The target is a WYL domain-containing protein from Flavobacteriaceae.

Target sequence: MYVKAQVKKAIIDKRNIFIKYRKFDGDISERLVSDLDYNNSYTDDGFYNDHIKGFCHLRGEERTFRVSRITSITLL

Starting nanobody, numbered sequentially along the chain: EVQLVESGGGLVQPGGSLRLSCAASGRTSSIFGMGWFRQAPGQEREFVALIIRISGSTDYSDSAKGRFTISRDNAKNTVYLQMNSLKPEDTGVYFCAATTIGPKPKRYWGQGTQVTVSS

Folding the sequences together gives this model.
């Protein structure tokens, strides 16, 4: 999927991302995230990659994001 | 650079309301989003609410949901925090924050405005 590929690229290239993210309650939020990494050390080598972590600038803290809930992604 | 000026703080009884304002100036076209944080004496600054400049999308802390509403006036480069049903635990200095978009996002802070909720 395009989002999974862009997440991988952003982590490898150490780029920040702008995402639209579907919260558990169904609402869409927009997040600016830096210092990306996979959560729980999963890789793209065949493991189902469910989560990433990064610093969420607008909330001012590190947050974990489920990749399947990212509805759009822009590498910055 | 971006400059932020808060206003609207004050003394209020529990159950009362206040409306905070934050006017942005400078390179405001680069602002991705704005929001409010608060800090009580002896505590860390905590997130309250945010709004994305272009889309108007909002997010709130658990303590703010249902009581506070963030809104914007893009023509004035101003965001507002309507605070209803105020409680003593809402007491603190409220800081406006803005985050600029770009390869190296930067956060700017206002000077803060005091909100005191006491019976």
């Amino acid at each position: 999927m395009y989002v999974k590929a862009q997440v991988k690229k952003a982590i490898i290239d150490k780029r920040n991302i702008f995402i639209k993210y579907r919260k558990f309650d169904g609402d869409i939020s927009e997040r600016l995230v830096s210092d990306l990494d996979y959560n729980n050390s999963y890789t793209d080598d065949g493991f189902y990659n469910d989560h990433i972590k990064g610093f969420c600038h607008l909330r001012g803290e590190e947050r974990t994001f489920r990749v399947s809930r990212i509805t759009s992604i822009t590498l910055l | 650079e971006v400059q932020l000026v808060e206003s609207g703080g004050g003394l209020v009884q529990p159950g009362g309301s206040l409306r905070l304002s934050c006017a942005a100036s400078g390179r405001t076209s680069s602002i991705f989003g704005m929001g409010w944080f608060r800090q009580a004496p002896g505590q860390e600054r905590e997130f309250v609410a945010l709004i994305i400049r272009i889309s108007g999308s909002t997010d709130y802390s658990d303590s703010a949901k249902g009581r506070f509403t963030i809104s914007r006036d893009n023509a004035k480069n101003t965001v507002y925090l309507q605070m209803n049903s105020l409680k003593p635990e809402d007491t603190g200095v409220y800081f406006c924050a803005a985050t600029t978009i770009g390869p190296k996002p930067k956060r700017y802070w206002g000077q803060g405005t005091q909100v005191t909720v006491s019976s």

Every structure and binding outcome here comes from computation, not measurement.

## Mutant 1: P105I

Q: Thinking about P105I for the binder. Worth it?

A: Probably, yes. A gain in binding is predicted. With proline at this CDR3 position, the model cannot place the nanobody reliably. With isoleucine it can, and I105 rests against target N16, L32 and H57. The branched hydrocarbon side chain plausibly suits the leucine and the histidine ring, and removing proline may also free the loop. This mutant becomes the parent sequence.

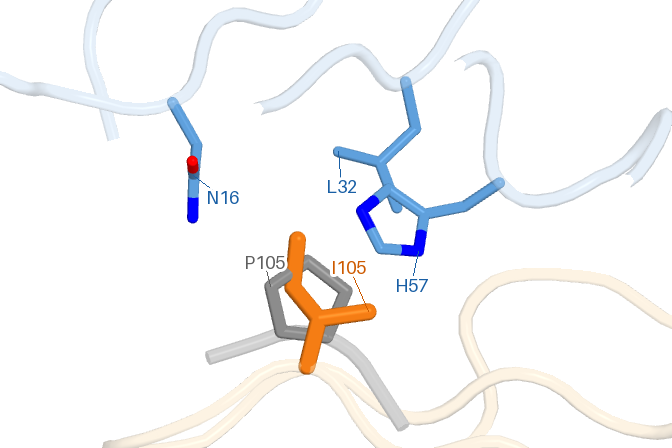
P105I with the old side chain in gray, the new one in orange, and target N16, L32 and H57 in blue. Dashes in these pictures mark polar contacts in a single prediction; a bond that most other predictions lack is treated as absent in the text.

## Mutant 2: S57R

Q: Is S57R likely to strengthen binding?

A: No, it is probably neutral. Binder S57, in CDR2, lies against target E30. Arginine adds a salt bridge to E30 and touches I28, but brings its positive charge near target K20. Binder I52 also loses contact with target L58. These gains and costs may cancel, and the parent keeps serine.

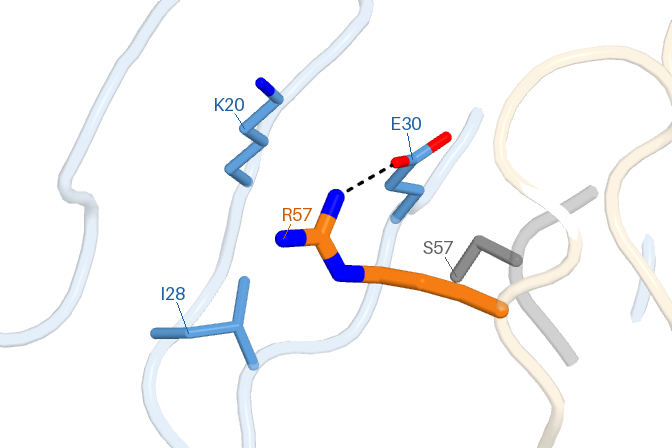
S57R beside target K20, I28 and E30.

## Mutant 3: R107T

Q: Does R107T help or hurt?

A: Neither, by the prediction. Binder R107, in CDR3, hydrogen-bonds to the backbone of target H57, whereas the shorter threonine only grazes that residue. Meanwhile, binder framework residue F37 gains contact with target G60. The hydrogen bond seems dispensable in this parent, or the new contact compensates. Arginine stays.

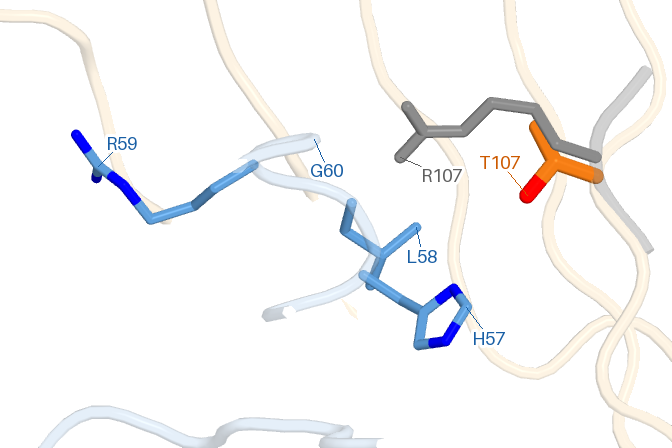
R107T near target H57, L58, R59 and G60.

## Mutant 4: S55T+S57R

Q: Is S55T+S57R expected to increase the affinity of the binder for the target?

A: No; a decrease is expected. In the parent, both CDR2 serines meet target E30, S55 through a hydrogen bond and S57 through packing. The mutant has no dependable binding position. Since S57R alone is neutral, suspicion falls on S55T or the combination: threonine keeps a hydroxyl, but its extra methyl may not fit. Neither mutation is kept.

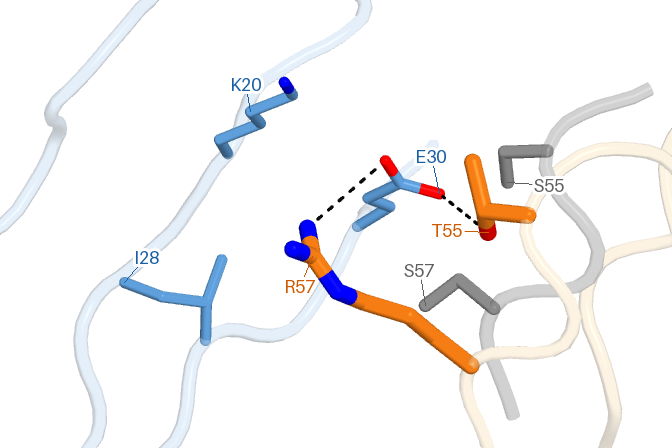
S55T+S57R with target K20, I28 and E30.

## Mutant 5: I52V

Q: What about I52V for the binder? Worth it?

A: Not for binding; no change is expected. Binder I52, in CDR2, packs against target E30 and L58. Valine, one carbon smaller, scarcely reaches either. This parent apparently depends little on that packing, and it remains unchanged.

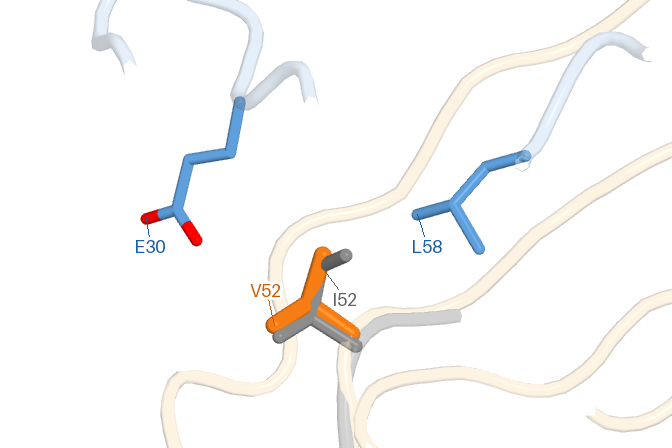
I52V beside target E30 and L58.

## Mutant 6: T99K

Q: Is T99K likely to strengthen binding?

A: No, it probably weakens it greatly. Binder T99, in CDR3, only brushes target L32, H57 and L58, yet with lysine the model no longer settles on a bound position. A long, charged side chain is presumably hard to accommodate beside this largely nonpolar patch. Light contact need not mean spare room. The parent keeps threonine.

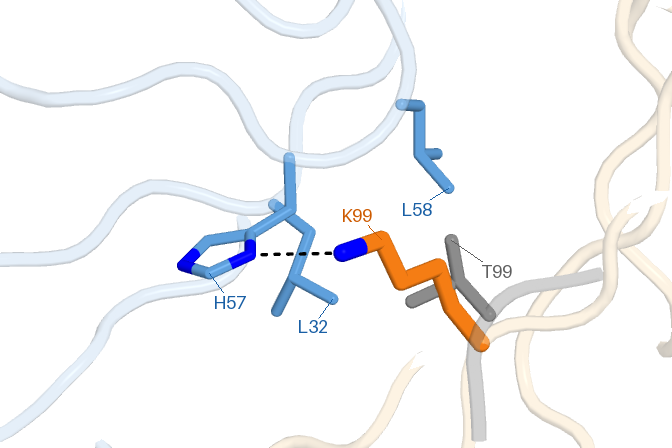
T99K near target L32, H57 and L58.

## Mutant 7: S29F

Q: Does S29F help or hurt?

A: Neither, as modelled. Binder position 29, in CDR1, has no lasting contact with the target as either serine or phenylalanine. The added ring seems to have nothing to bind, and the mutation is not kept.

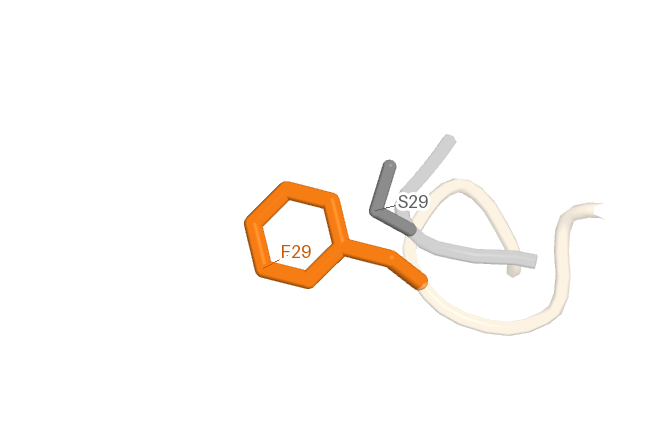
S29F, with no target residue close enough to draw.

## Mutant 8: L50Y

Q: Is L50Y expected to increase the binder's affinity for the target?

A: Yes, a large increase is expected. Binder L50, in CDR2, packs against target L58. Tyrosine keeps that contact, extends to R59 and hydrogen-bonds to the backbone of E30. In the binder's framework, F37 now meets target G60, and K65 forms a salt bridge with target D27. Tyrosine likely suits the site because its ring covers the loop side chains while its hydroxyl reaches the neighboring strand. L50Y joins P105I in the parent sequence.

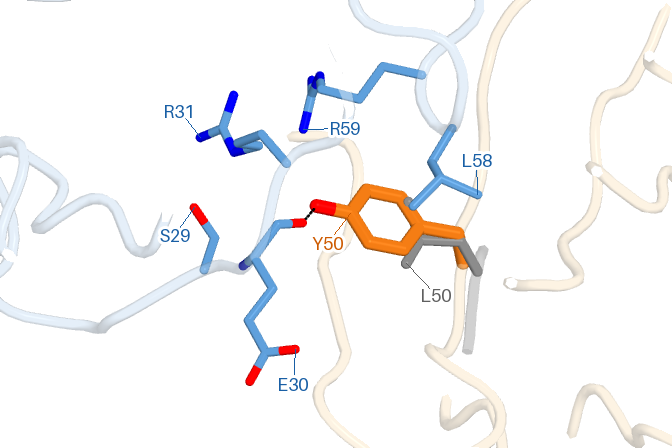
L50Y among target S29, E30, R31, L58 and R59.

## Mutant 9: F32V+I101Y

Q: Thinking about F32V+I101Y. Worth it?

A: Probably, yes. Stronger binding is predicted. In CDR1, binder F32 touches target F18, L32 and L58, while valine retains only F18. In CDR3, binder I101 lies on target L32, while tyrosine lies on L76. Binder I52 gains contact with target F18 and binder D59 with target S29, but binder T99 loses its packing against target L58.

Shrinking one side chain while enlarging the other may let the loops seat better on this hydrophobic surface, though neither mutation can be credited separately. Both enter the parent sequence.

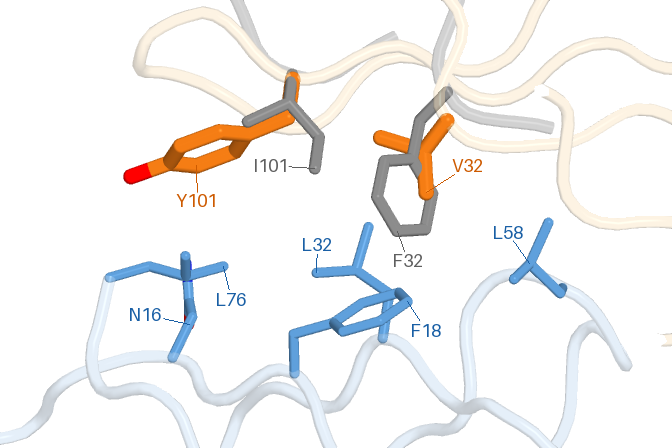
F32V+I101Y with target N16, F18, L32, L58 and L76.

## Mutant 10: R107Y

Q: Is R107Y likely to strengthen binding?

A: No, it probably weakens it. Tyrosine packs against target H57 and hydrogen-bonds to it, replacing arginine's bond to that residue's backbone. Binder F37 loses target G60. On the other hand, binder S57 gains a hydrogen bond to the target E30 backbone, and binder T99 and Y101 pick up target L58 and L32, respectively. These contacts do not readily explain the decline. The parent keeps arginine.

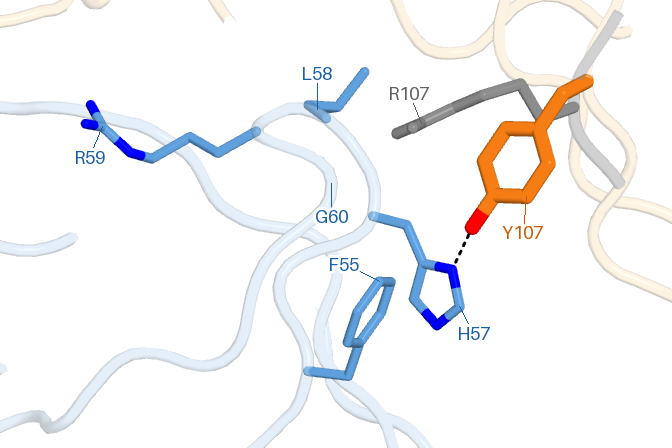
R107Y near target F55, H57, L58, R59 and G60.

## Mutant 11: T58N+I105N

Q: Does T58N+I105N help or hurt?

A: It is predicted to hurt badly. Binder T58, in CDR2, skims target I28 and S29, while N58 makes a backbone-mediated hydrogen bond with target K23. Binder N105 still touches target L32 and H57, as isoleucine does. Binder I52 and D59 lose their packing against target F18 and S29, respectively, although binder T99 regains target L58 and binder K65 is no longer near the like-charged target K23.

A polar amide may be a poor substitute for isoleucine against a leucine, but T58N could also contribute. Both mutations are dropped.

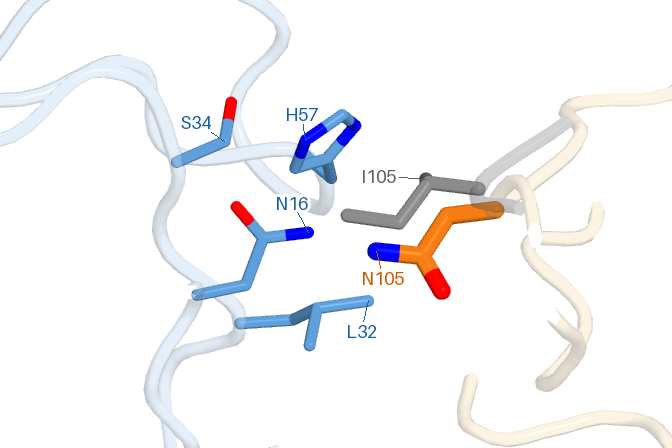
I105N beside target N16, L32, S34 and H57.

## Mutant 12: D59E

Q: Is D59E expected to increase affinity for the target?

A: No; a decrease is expected. Binder D59, in CDR2, forms salt bridges with target K23, R31 and R59 and packs against S29. Glutamate keeps those bridges but packs against K23 instead, and binder T99 gains target L58. With the charge unchanged, the extra length and flexibility may be what fits this basic cluster less well. Aspartate stays.

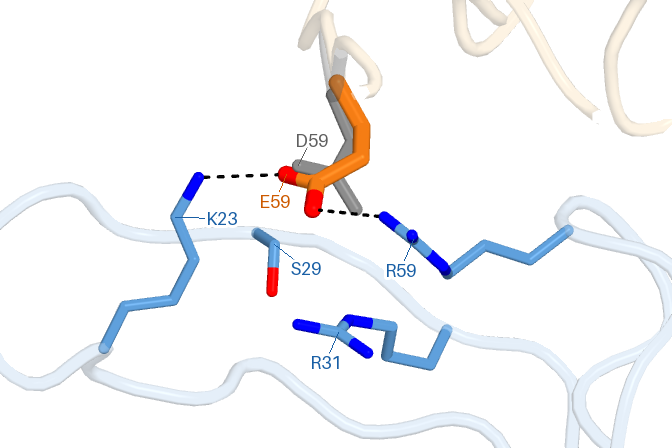
D59E among target K23, S29, R31 and R59.

## Mutant 13: S57A+I105F

Q: How about S57A+I105F for the binder? Worth it?

A: Probably not; binding is predicted to fall sharply. Binder A57 lies against target E30 just as serine does. Binder F105 keeps isoleucine's contacts with target L32 and H57 and spreads to N16 and L76. Binder V32 gains target L32, while binder I52 loses target F18. The bulky ring may shift the loops, or the missing serine hydroxyl may matter; the pair cannot distinguish these. The parent is unchanged.

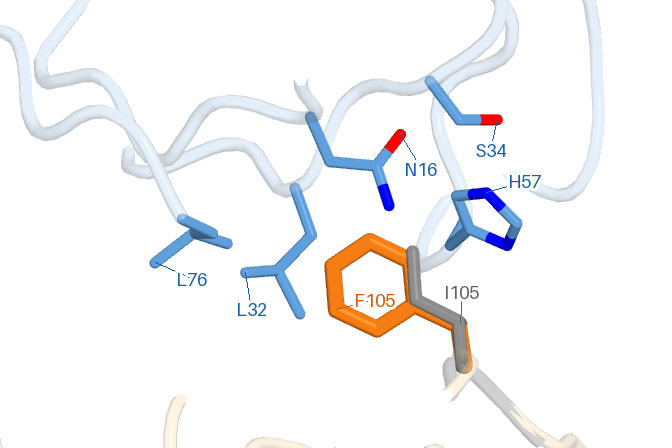
I105F with target N16, L32, S34, H57 and L76.

## Mutant 14: R107D

Q: Is R107D likely to strengthen binding?

A: No, it probably weakens it. Aspartate hydrogen-bonds to target H57, but arginine's bond to the H57 backbone is gone, as with tyrosine. That bond may matter more in this parent than in the earlier one, which tolerates threonine, though the contacts leave the cause uncertain. Arginine is retained.

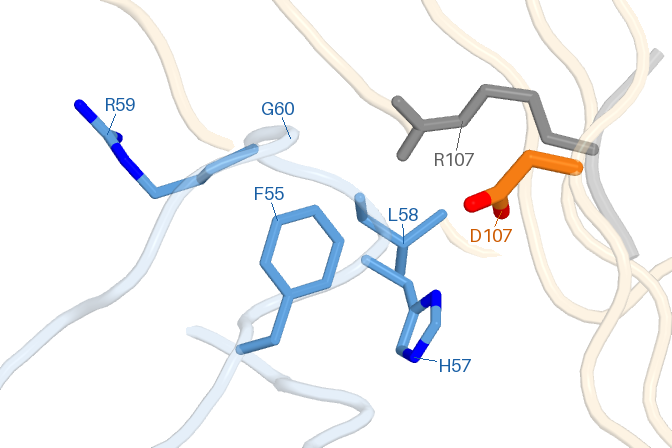
R107D near target F55, H57, L58, R59 and G60.

## Mutant 15: I52V+R107Y

Q: Does I52V+R107Y help or hurt?

A: It hurts greatly, according to the prediction. Binder I52 now packs against target F18 and E30, and valine makes only glancing contact with these and L58. Binder Y107 again trades the backbone bond for packing and a different hydrogen bond with target H57, and binder F37 again loses target G60. New backbone-mediated hydrogen bonds, from binder Y60 to target R59 and binder T99 to target H57, do not compensate, nor does T99 packing against target L58.

The drop exceeds that of R107Y alone, so I52V, neutral earlier, appears costly here, perhaps because isoleucine now reaches target F18. Neither mutation is kept.

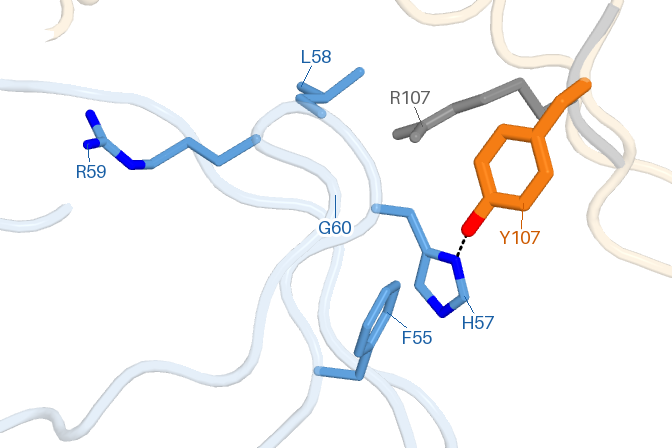
R107Y in the double mutant, with target F55, H57, L58, R59 and G60.

## Mutant 16: I105E

Q: Is I105E expected to increase the affinity of the binder for the target?

A: No; a large decrease is expected. Glutamate keeps isoleucine's contacts with target L32 and H57 and adds a hydrogen bond to N16, while binder T99 gains target L58. Pressing a charge against a leucine, with no salt bridge to offset it, probably costs more than the hydrogen bond returns. The parent keeps isoleucine.

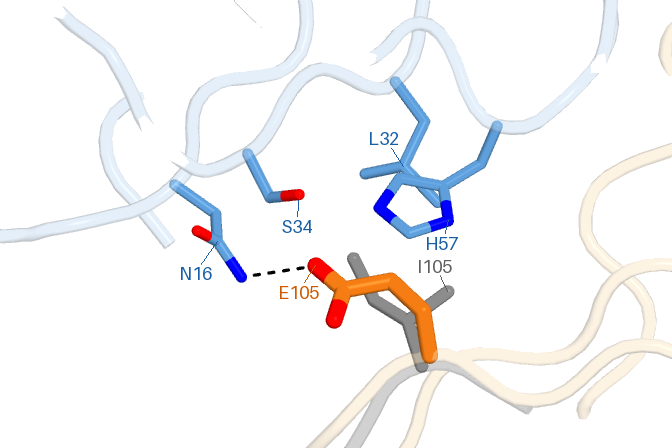
I105E beside target N16, L32, S34 and H57.

## What the target wants

The best design is mutant 9, carrying F32V+L50Y+I101Y+P105I. Its interface is confidently modelled, and it is predicted to bind far better than the starting nanobody.

Final sequence: EVQLVESGGGLVQPGGSLRLSCAASGRTSSIVGMGWFRQAPGQEREFVAYIIRISGSTDYSDSAKGRFTISRDNAKNTVYLQMNSLKPEDTGVYFCAATTYGPKIKRYWGQGTQVTVSS

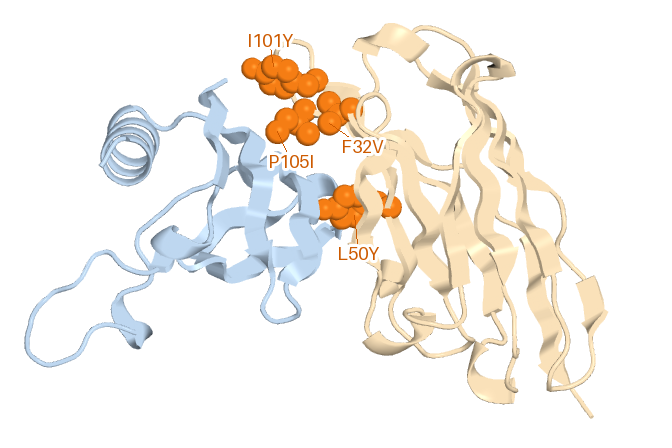
The whole final complex, with the target in pale blue, the binder in pale orange, and side chains that differ from the start as orange spheres.

The predictions favor nonpolar cover for the target's hydrophobic surface: binder I105 on target L32 and H57, binder V32 and I52 on target F18, and binder Y101 on target L76, with V32 and Y101 supported only as a pair. They especially favor tyrosine at binder position 50, which spans target L58, R59 and the E30 backbone, while framework F37 and F47 also lie against target R59.

Among the polar contacts, they favor a short acid, binder D59, facing target K23, R31 and R59. They also favor keeping binder S55 and S57 beside target E30, and binder R107 at the target H57 backbone. Binder K65 adds a salt bridge to target D25, though it sits near target K23.

On the binder, the predictions argue against lysine at 99, glutamate at 59 or 105, and tyrosine or aspartate at 107. Threonine at 55, valine at 52, and asparagine or phenylalanine at 105 are suspect, but fare poorly only in double mutants. Extra contacts alone are a weak guide, since several mutants gain them and are still predicted to bind less well.